# Designing a minibinder against a Pseudomonas YlbF family regulator

The site on this YlbF family regulator from Pseudomonas is mostly helical and chemically mixed. Aromatic rings, leucines and methionines lie among glutamates, amides and basic side chains, so a binder has to cover nonpolar surface while leaving the polar groups with either water or a partner.

Target sequence: MNIIALKQSAIDLREKLDFYKDKEPAAIALYQQLEHLISAAERGVFKEKMQARDIPGYRTFVESNLEQYSDLSKAYNNFFIELNDGRKSQAFEMLQEMLRKSRL

Starting binder, 89 residues in four helices: SAPLRFYRLLRKIQKKYGLSDKEIEKMMKDTFEDMRRLIRLYFGKSELAKRLLKKADLQEKAMIKIFKKGPGKEAEKELEEAVEKIIKL

Computed backbone of the complex, before any changes:
């Protein structure tokens, strides 16, 4: 787990959630689901990755209109990936190879 | 390739723990579902996401089909060829 990257992703996500919470009720719900995890990441106290199924907010995100906000989407996605340590997964490795070779 | 490394890992795990072919197929499906989840998280509903999701579906289908033929160097060669074709689509 990259603790520095996780901390930065949490800071970025909090910034976007703070901006959108006054505009979108779903952003309030997402913020409430994630705030404890964001706080722990900002403090650098995470010890273990989380499985994708255990990271809250995915359903709130995809079932709401929040997907339209690309900056919030990017911030959530980065935080999700750092929590999951997803860059070392077989799924991530296959995606990265597909992206790299498709650009050729 | 990454798909070939994943395939080889699954064969090693199957042998080490005595897993059934059905259990390995579930692990394949779960991993490709995670891959599709990552594509959606990174690229949303973009045209790039649609193209990548199609390629992920094709890679999954190829891996399951080749897995059902059994282990061996011929299966690995067939998988590598299929992956190369799919990436170029």
């Amino acid at each position: 787990m990259n603790i520095i990257a996780l901390k930065q992703s949490a800071i970025d996500l909090r910034e976007k959630l703070d901006f959108y919470k006054d505009k979108e009720p779903a952003a309030i719900a997402l913020y409430q689901q994630l705030e404890h995890l964001i706080s722990a990441a900002e403090r650098g106290v995470f010890k273990e990755k989380m499985q994708a199924r255990d990271i809250p907010g995915y359903r709130t995100f995809v079932e709401s209109n929040l997907e339209q906000y690309s900056d919030l989407s990017k911030a959530y996605n980065n935080f999700f990936i750092e929590l999951n340590d997803g860059r070392k997964s077989q799924a991530f490795e296959m995606l990265q190879e597909m992206l790299r070779k498709s650009r050729l | 390739s990454a798909p070939l490394r994943f395939y080889r890992l699954l064969r090693k795990i199957q042998k080490k723990y005595g897993l059934s072919d059905k259990e390995i197929e579930k692990m394949m499906k779960d991993t490709f579902e995670d891959m599709r989840r990552l594509i959606r998280l990174y690229f949303g509903k973009s045209e790039l996401a649609k193209r990548l999701l199609k390629k992920a579906d094709l890679q999954e289908k190829a891996m399951i089909k080749i897995f059902k033929k059994g282990p061996g160097k011929e299966a690995e060669k067939e998988l590598e060829e299929a992956v190369e074709k799919i990436i170029k689509l």

All structures and outcomes here are computed, each effect coming from a comparison of predicted interfaces rather than a measurement.

At the start, binder helix 1 lies against target Q90, E93, M94 and E97. Helix 2 reaches from target A91 and L95 across to Y58, Y76 and F80, while helices 3 and 4 meet the target between M98 and S102. Each step applies a set of mutations to the parent sequence, meaning the best design so far, and is compared with it.

## Helix 2 and the flanking contacts

Step 1. With R40->E/L41->K introduced, the predicted affinity for the target falls. In the parent sequence, binder L41 sits among target Y58, Y76, N77 and F80, and binder R40 grazes target Y58, V62 and E67. The variant cannot be placed reliably, so its contacts are unknown. Burying a lysine among aromatic rings could be costly, as could bringing a glutamate near target E67. Neither mutation is kept.

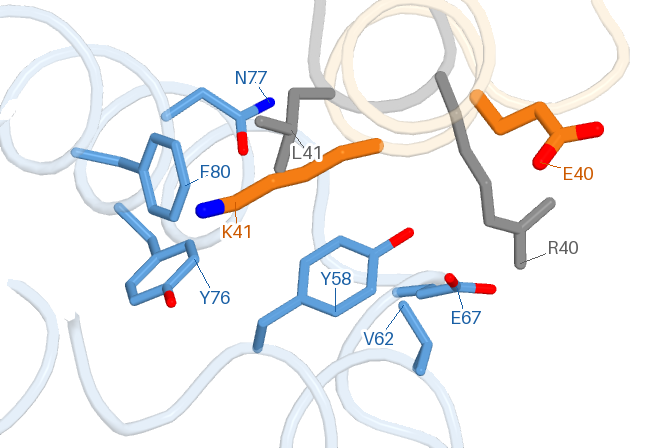
R40->E/L41->K laid onto the parent pose, with old side chains in gray, new ones in orange and target Y58, V62, E67, Y76, N77 and F80 in blue. Each close-up shows one of several predicted models, with close polar atoms joined by dashes; some don't hold up in repeat predictions, and the text doesn't count them.

Step 2. A2->V/F6->N is predicted to be a roughly neutral change. Valine at binder position 2 keeps alanine's contacts with target E93, M94 and E97, including a backbone hydrogen bond to E97. Binder F6 lies against target Q90 and M94, whereas asparagine only brushes Q90, and binder L9 and T31 also lose their packing there. This edge seems able to give up some contact at little cost. The parent sequence stays.

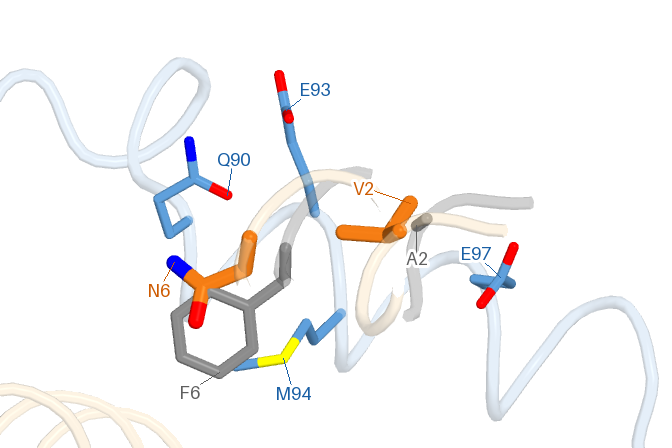
A2->V/F6->N beside target Q90, E93, M94 and E97.

Step 3. After K29->E/E80->K/I87->D, the binder is expected to match the parent sequence in affinity. Binder positions 29 and 80 have no consistent contact with the target before or after their charge reversals. Aspartate at binder position 87 still rests against target K101 but lies near target E97, so attraction and repulsion may offset each other. The mutations are not carried forward.

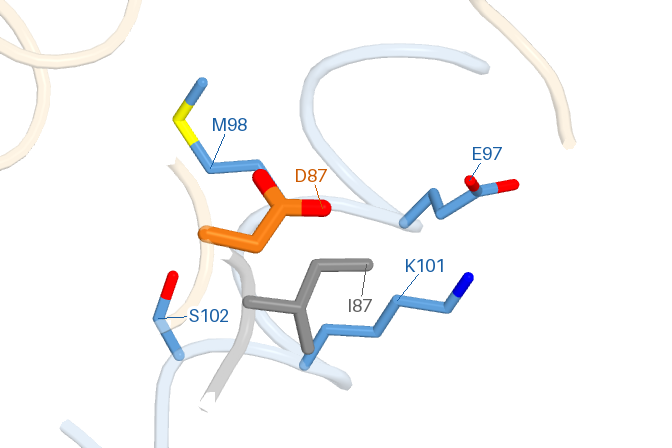
I87->D with target E97, M98, K101 and S102.

Step 4. With S1->R/F43->Y/V83->N introduced, the computed affinity holds steady. Binder S1 and V83 only skim target E97. The new arginine lies near the like charge of target K101, and the asparagine finds no lasting partner. Binder Y43 covers target L99 as phenylalanine does, suggesting that this contact can accommodate a hydroxyl. The parent sequence is unchanged.

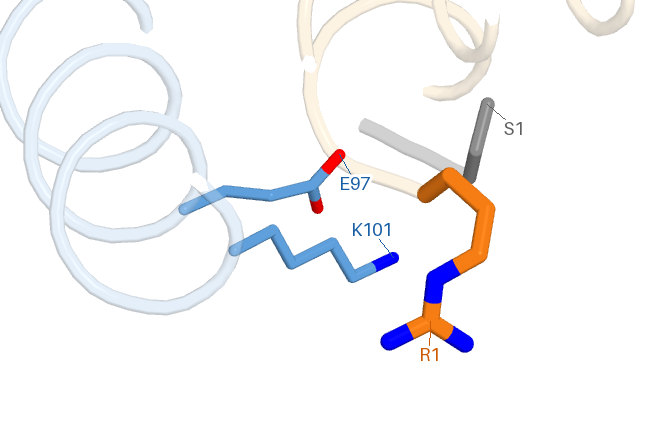
S1->R near target E97 and K101.

Step 5. A2->S/F6->I/Y42->D probably makes a worse binder, according to the prediction, and is dropped. No dependable pose emerges. In the parent sequence, binder Y42 lies on target I81 and F92, a nonpolar surface that would poorly repay an aspartate for the water it sheds. That is a plausible cause, although binder positions 2 and 6 both contact target M94 and may contribute.

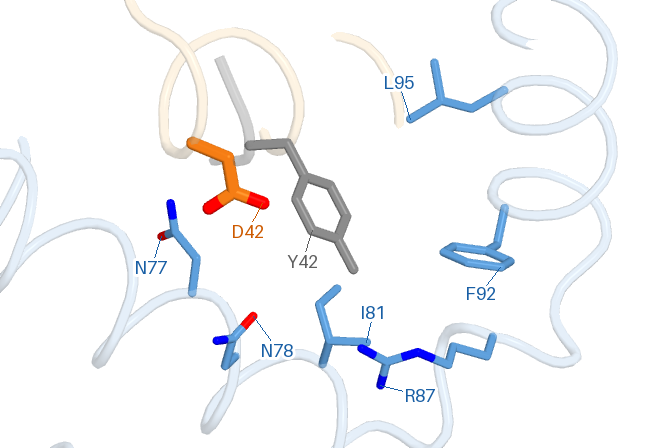
Y42->D superimposed on the parent pose, with target N77, I81, F92 and L95 among the residues drawn.

## The surface around target F80, I81 and F92

Step 6. After L41->V/Y42->I, the modelled affinity is level with that of the parent sequence, which stays. Binder V41 no longer reaches target Y58 but retains Y76, N77 and F80, along with the backbone hydrogen bond to N77. Binder I42 keeps target I81 and gives up F92. Elsewhere, binder D34 and R37 gain hydrogen bonds to the target backbone at R53 and I55, while binder L9 leaves target Q90. Smaller aliphatic residues appear tolerable here, perhaps helped by those new bonds.

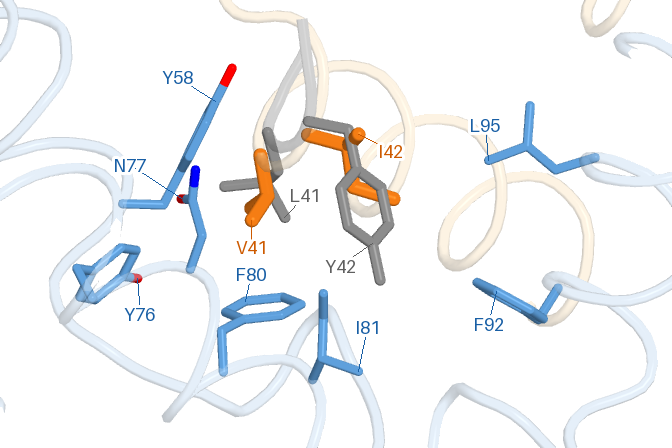
L41->V/Y42->I among target Y58, Y76, N77, F80, I81 and F92.

Step 7. With L38->F/Y42->L/I87->Y introduced, the predicted affinity rises sharply, and this variant becomes the parent sequence. Binder L38 contacts target A91 and F92, and phenylalanine extends that reach to F80, I81 and G86. Binder L42 makes only light contact where tyrosine lay on target I81 and F92, so the larger ring at 38 may be using room freed at 42.

On helix 4, binder Y87 keeps target K101, adds packing against E97 and M98, and forms a hydrogen bond to E97. Binder R40 gains packing and a hydrogen bond at target V62, and binder L41 reaches target F61, while binder Q59 loosens from target M98. Broader coverage probably explains the gain, but the credit belongs to the mutations as a set.

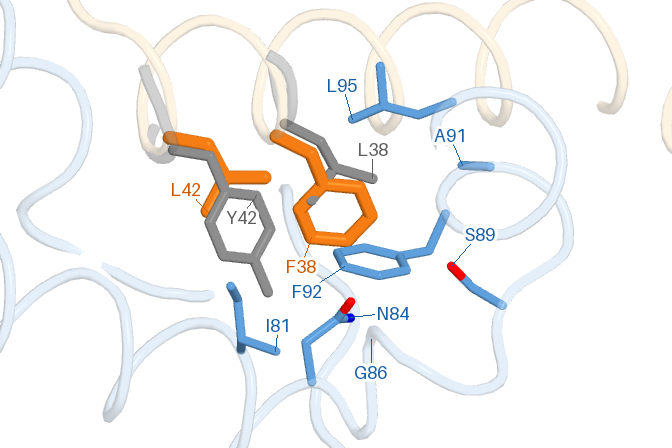
L38->F/Y42->L with target I81, N84, G86, S89, A91, F92 and L95.

Step 8. F38->S/R40->F/E84->D is computed to be probably neutral. Serine at binder position 38 gives up the ring's broad packing and merely grazes target N77 and L95. Binder D84 loses the salt bridge that glutamate makes with target K101. At binder position 40, a hydrogen bond to the backbone of target V62 and a salt bridge to target E67 give way to a ring lying against target Y58, F61, V62 and E67. This new packing may offset the losses, though the step cannot establish that. The parent sequence is retained.

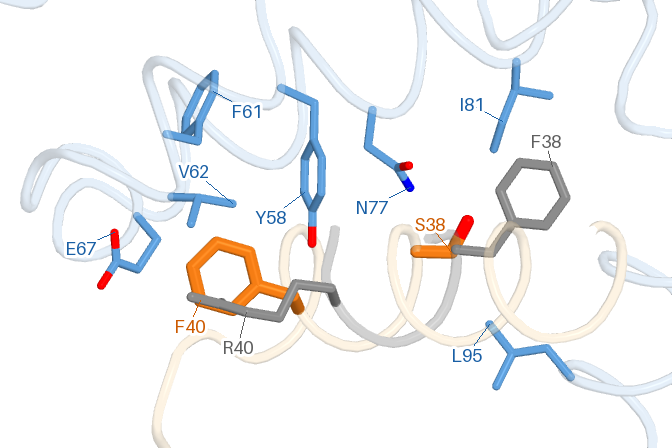
F38->S/R40->F with target Y58, F61, V62, E67, N77, I81 and L95.

## Helices 2 and 3 across the site

Step 9. After E33->D/Q59->I, the binder is expected to gain affinity over the parent sequence, and both mutations are carried forward. Binder position 33 has no steady partner in either form. Binder Q59 lightly touches target M94 and M98, and isoleucine only skims M98. These contacts do not explain the gain. The effect may be indirect, since binder K55 acquires a hydrogen bond to the backbone of target R103 and binder Y87 now rests on target S102.

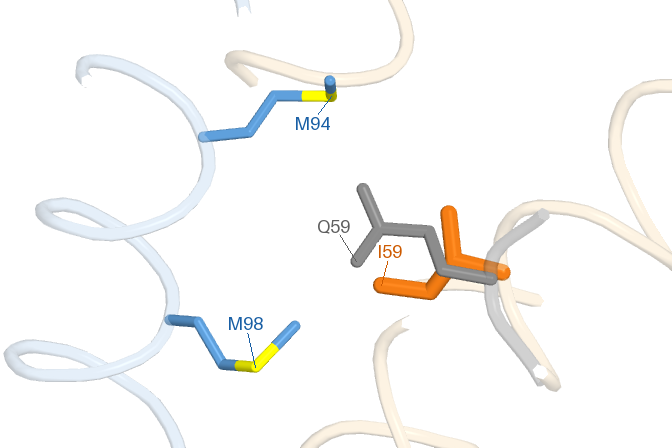
Q59->I beside target M94 and M98.

Step 10. With L41->V/L42->Q/K55->D introduced, the predicted affinity falls steeply. The variant has no reliable placement and is discarded. Valine at binder position 41 is tolerated in step 6, albeit in another background, so suspicion leans toward its companions. Binder Q42 would put an amide near nonpolar target I81, F92 and L95. A short aspartate probably cannot replace binder K55, which lies along target M98 and forms hydrogen bonds to target S102 and the R103 backbone.

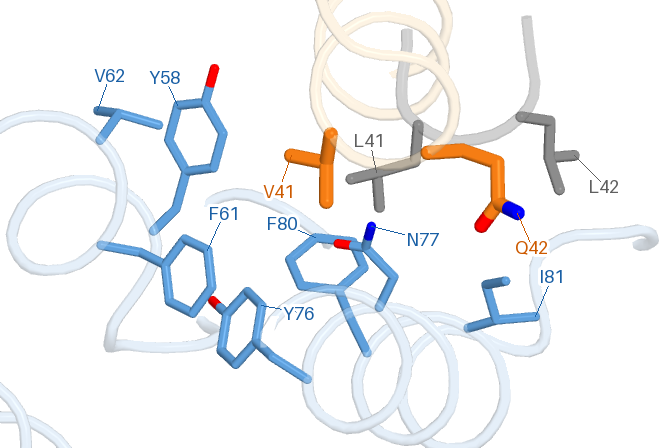
L41->V/L42->Q with target Y58, F61, V62, Y76, N77, F80 and I81.

Step 11. D34->L/L48->F is predicted to make a much worse binder and is not kept. Leucine at binder position 34 settles against target A91, which aspartate only brushes, and binder F48 adds target L99 to the existing contact with target L104. Around them, binder R37 shifts from target R53 toward A52 and F80, binder L41 exchanges packing on target F61 for N77, and binder R51 loses its hydrogen bond to the target R103 backbone. The added local packing does not explain the loss, but the rearrangement nearby might.

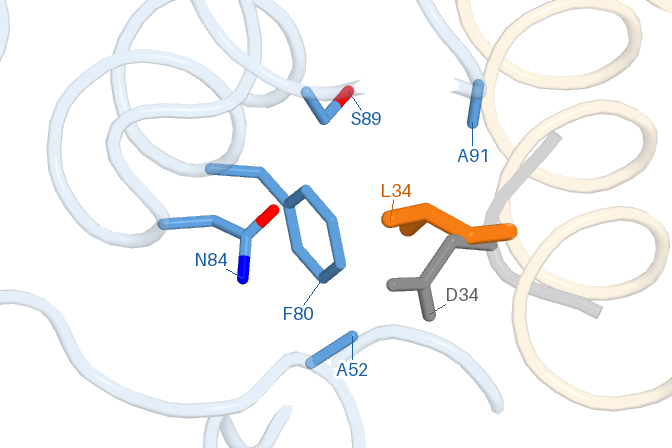
D34->L with target A52, F80, N84, S89 and A91.

Step 12. After R5->N/F38->M, the binder shows a large computed loss in affinity, and the parent sequence stays. Binder R5 forms a salt bridge with target E93, whereas asparagine only grazes target Q90. Binder M38 contacts target A91, F92 and L95 but no longer F80, I81 or G86. Binder R40 and L41 also lose their hydrogen bonds to target V62 and N77. Since step 8 removes the same ring without penalty, the difference may lie in the broken salt bridge or in the absence of a compensating binder F40.

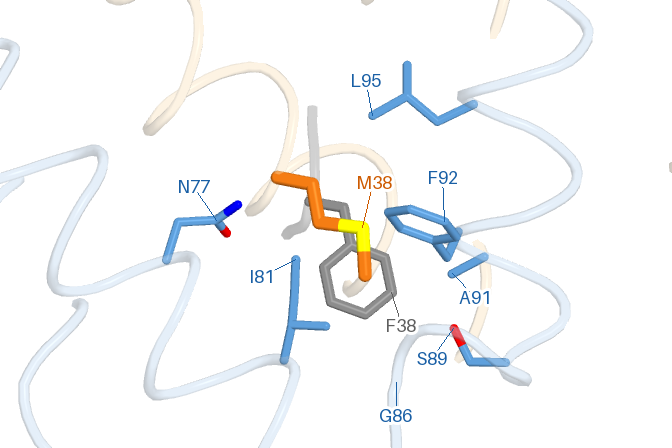
F38->M among target N77, I81, G86, A91, F92 and L95.

## The target helix bearing M94 and M98

Step 13. With A56->S/Y87->D introduced, the modelled affinity is about unchanged. Binder position 56 skims target M98 either way. Aspartate at binder position 87 gives up tyrosine's contacts with target E97, M98, S102 and R103 but forms a salt bridge with K101. Binder R51 and K55 also lose their bonds to the target R103 backbone. The new charge pair may compensate, or these peripheral contacts may be worth little. Neither mutation is adopted.

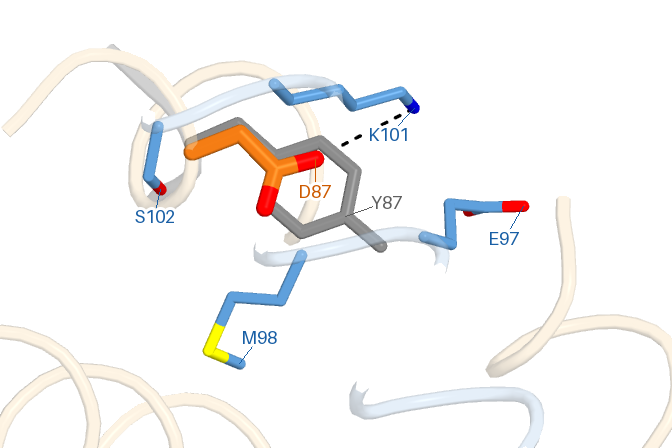
Y87->D beside target E97, M98, K101 and S102.

Step 14. F6->I/M35->R probably gives a far weaker binder, as predicted, and is rejected. The complex has no trustworthy pose. In the parent sequence, binder M35 nestles among target A91, M94, L95 and M98, where an arginine would probably bury an unpaired charge. Binder F6, on target Q90 and M94, can be replaced in step 2, which points toward position 35. However, F6->I also appears in the loss at step 5 and cannot be cleared.

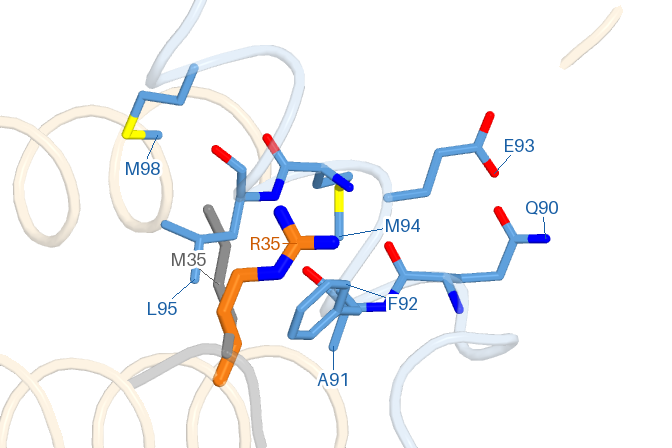
M35->R overlaid on the parent pose, with target Q90, A91, F92, E93, M94, L95 and M98.

Step 15. After R11->V/I66->K/Y87->F, the expected affinity is on a par with the parent sequence, which is retained. Binder positions 11 and 66 make no consistent target contact. Binder F87 still lies on target E97, M98 and K101 but lacks the hydrogen bonds seen with tyrosine. Binder E84 gains a salt bridge to target K101 while approaching the like charge of target E97, and binder M35 and L52 lose some packing. The tyrosine hydroxyl appears dispensable in this setting.

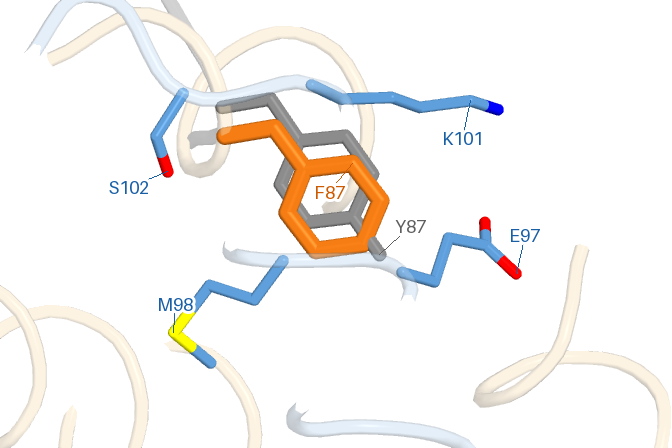
Y87->F against target E97, M98, K101 and S102.

## The aromatic pocket at target Y58, F61, Y76 and F80

Step 16. With L41->F/L89->K introduced, the predicted affinity drops a long way, and the parent sequence stands. Binder position 89 only brushes target R103 in either form, making position 41 the likelier cause. Phenylalanine there keeps target Y58, Y76 and F80 but loses F61 and the backbone hydrogen bond to N77. Binder F38 also leaves target I81, and binder R40 leaves target V62. The ring may be too bulky to let helix 2 seat closely.

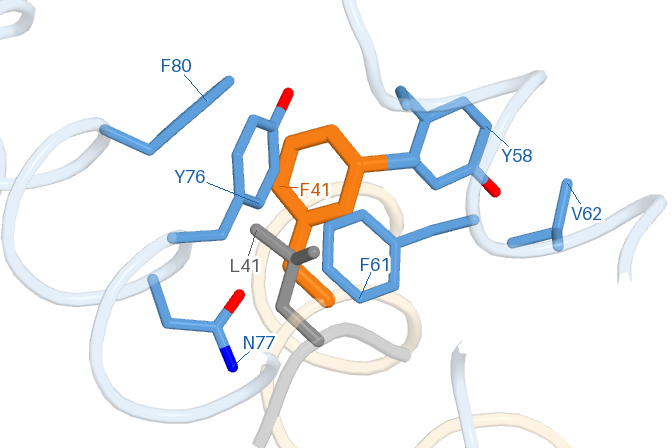
L41->F among target Y58, F61, V62, Y76, N77 and F80.

Step 17. L41->Y/K55->I/K88->G is modelled as a much poorer binder and is set aside. Its position on the target is too uncertain to assign contacts. Tyrosine at binder position 41 may crowd the pocket as phenylalanine seems to, and binder I55 cannot donate lysine's side-chain hydrogen bonds to target S102 and R103. Binder K88 hardly meets target R103, but glycine could weaken helix 4. These effects cannot be separated.

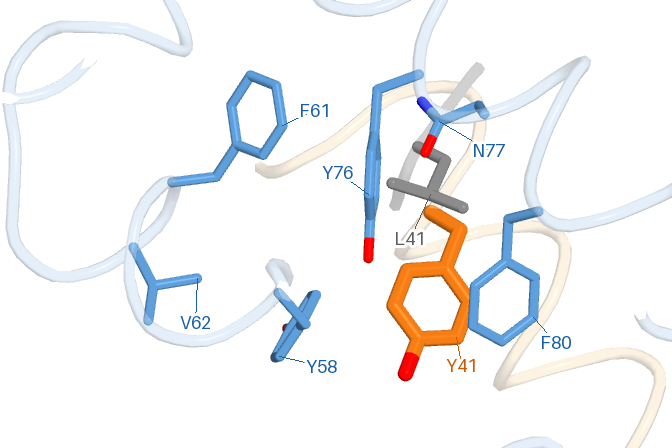
L41->Y laid onto the parent pose, with target Y58, F61, V62, Y76, N77 and F80.

## The whole interface

The best design is the one from step 9, carrying E33->D/L38->F/Y42->L/Q59->I/I87->Y. It is predicted to bind far better than the start, with a confidently modelled interface.

Final sequence: SAPLRFYRLLRKIQKKYGLSDKEIEKMMKDTFDDMRRFIRLLFGKSELAKRLLKKADLIEKAMIKIFKKGPGKEAEKELEEAVEKIYKL

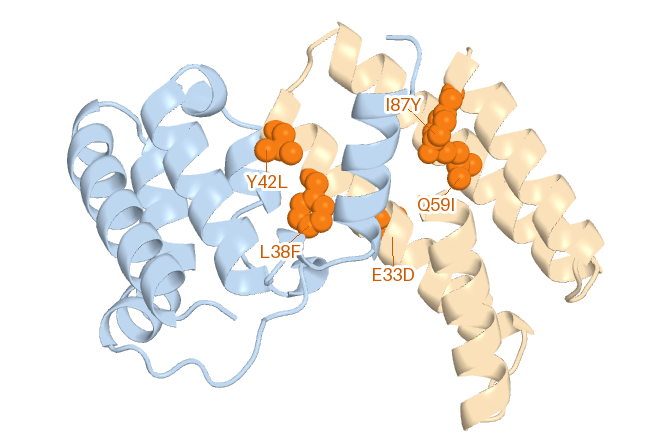
The final complex, with the target in pale blue, the binder in pale orange and side chains that differ from the start as orange spheres.

The predictions favor a nonpolar face on binder helix 2 as the center of the interface. Binder M35 covers target A91, M94, L95 and M98, while binder L41 fills the aromatic pocket. Position 41 seems to need a modest aliphatic side chain: valine is tolerated in one combination, whereas every variant with lysine, phenylalanine or tyrosine does worse. Binder F38 with L42 is the favored pairing near target I81 and F92, although serine at 38 is tolerated in a variant with phenylalanine at 40.

Around this center, the predictions favor keeping long basic side chains: binder R5 for target E93, and binder K55 for target S102 and R103. Binder position 87 is more permissive, accepting an aromatic ring or an aspartate beside target K101. The changes to avoid in the binder are charge at 35 or 41, an aromatic ring at 41, aspartate or glutamine at 42, and the hydrophobic pair D34->L/L48->F. Each of these preferences is inferred from mutations made in combination.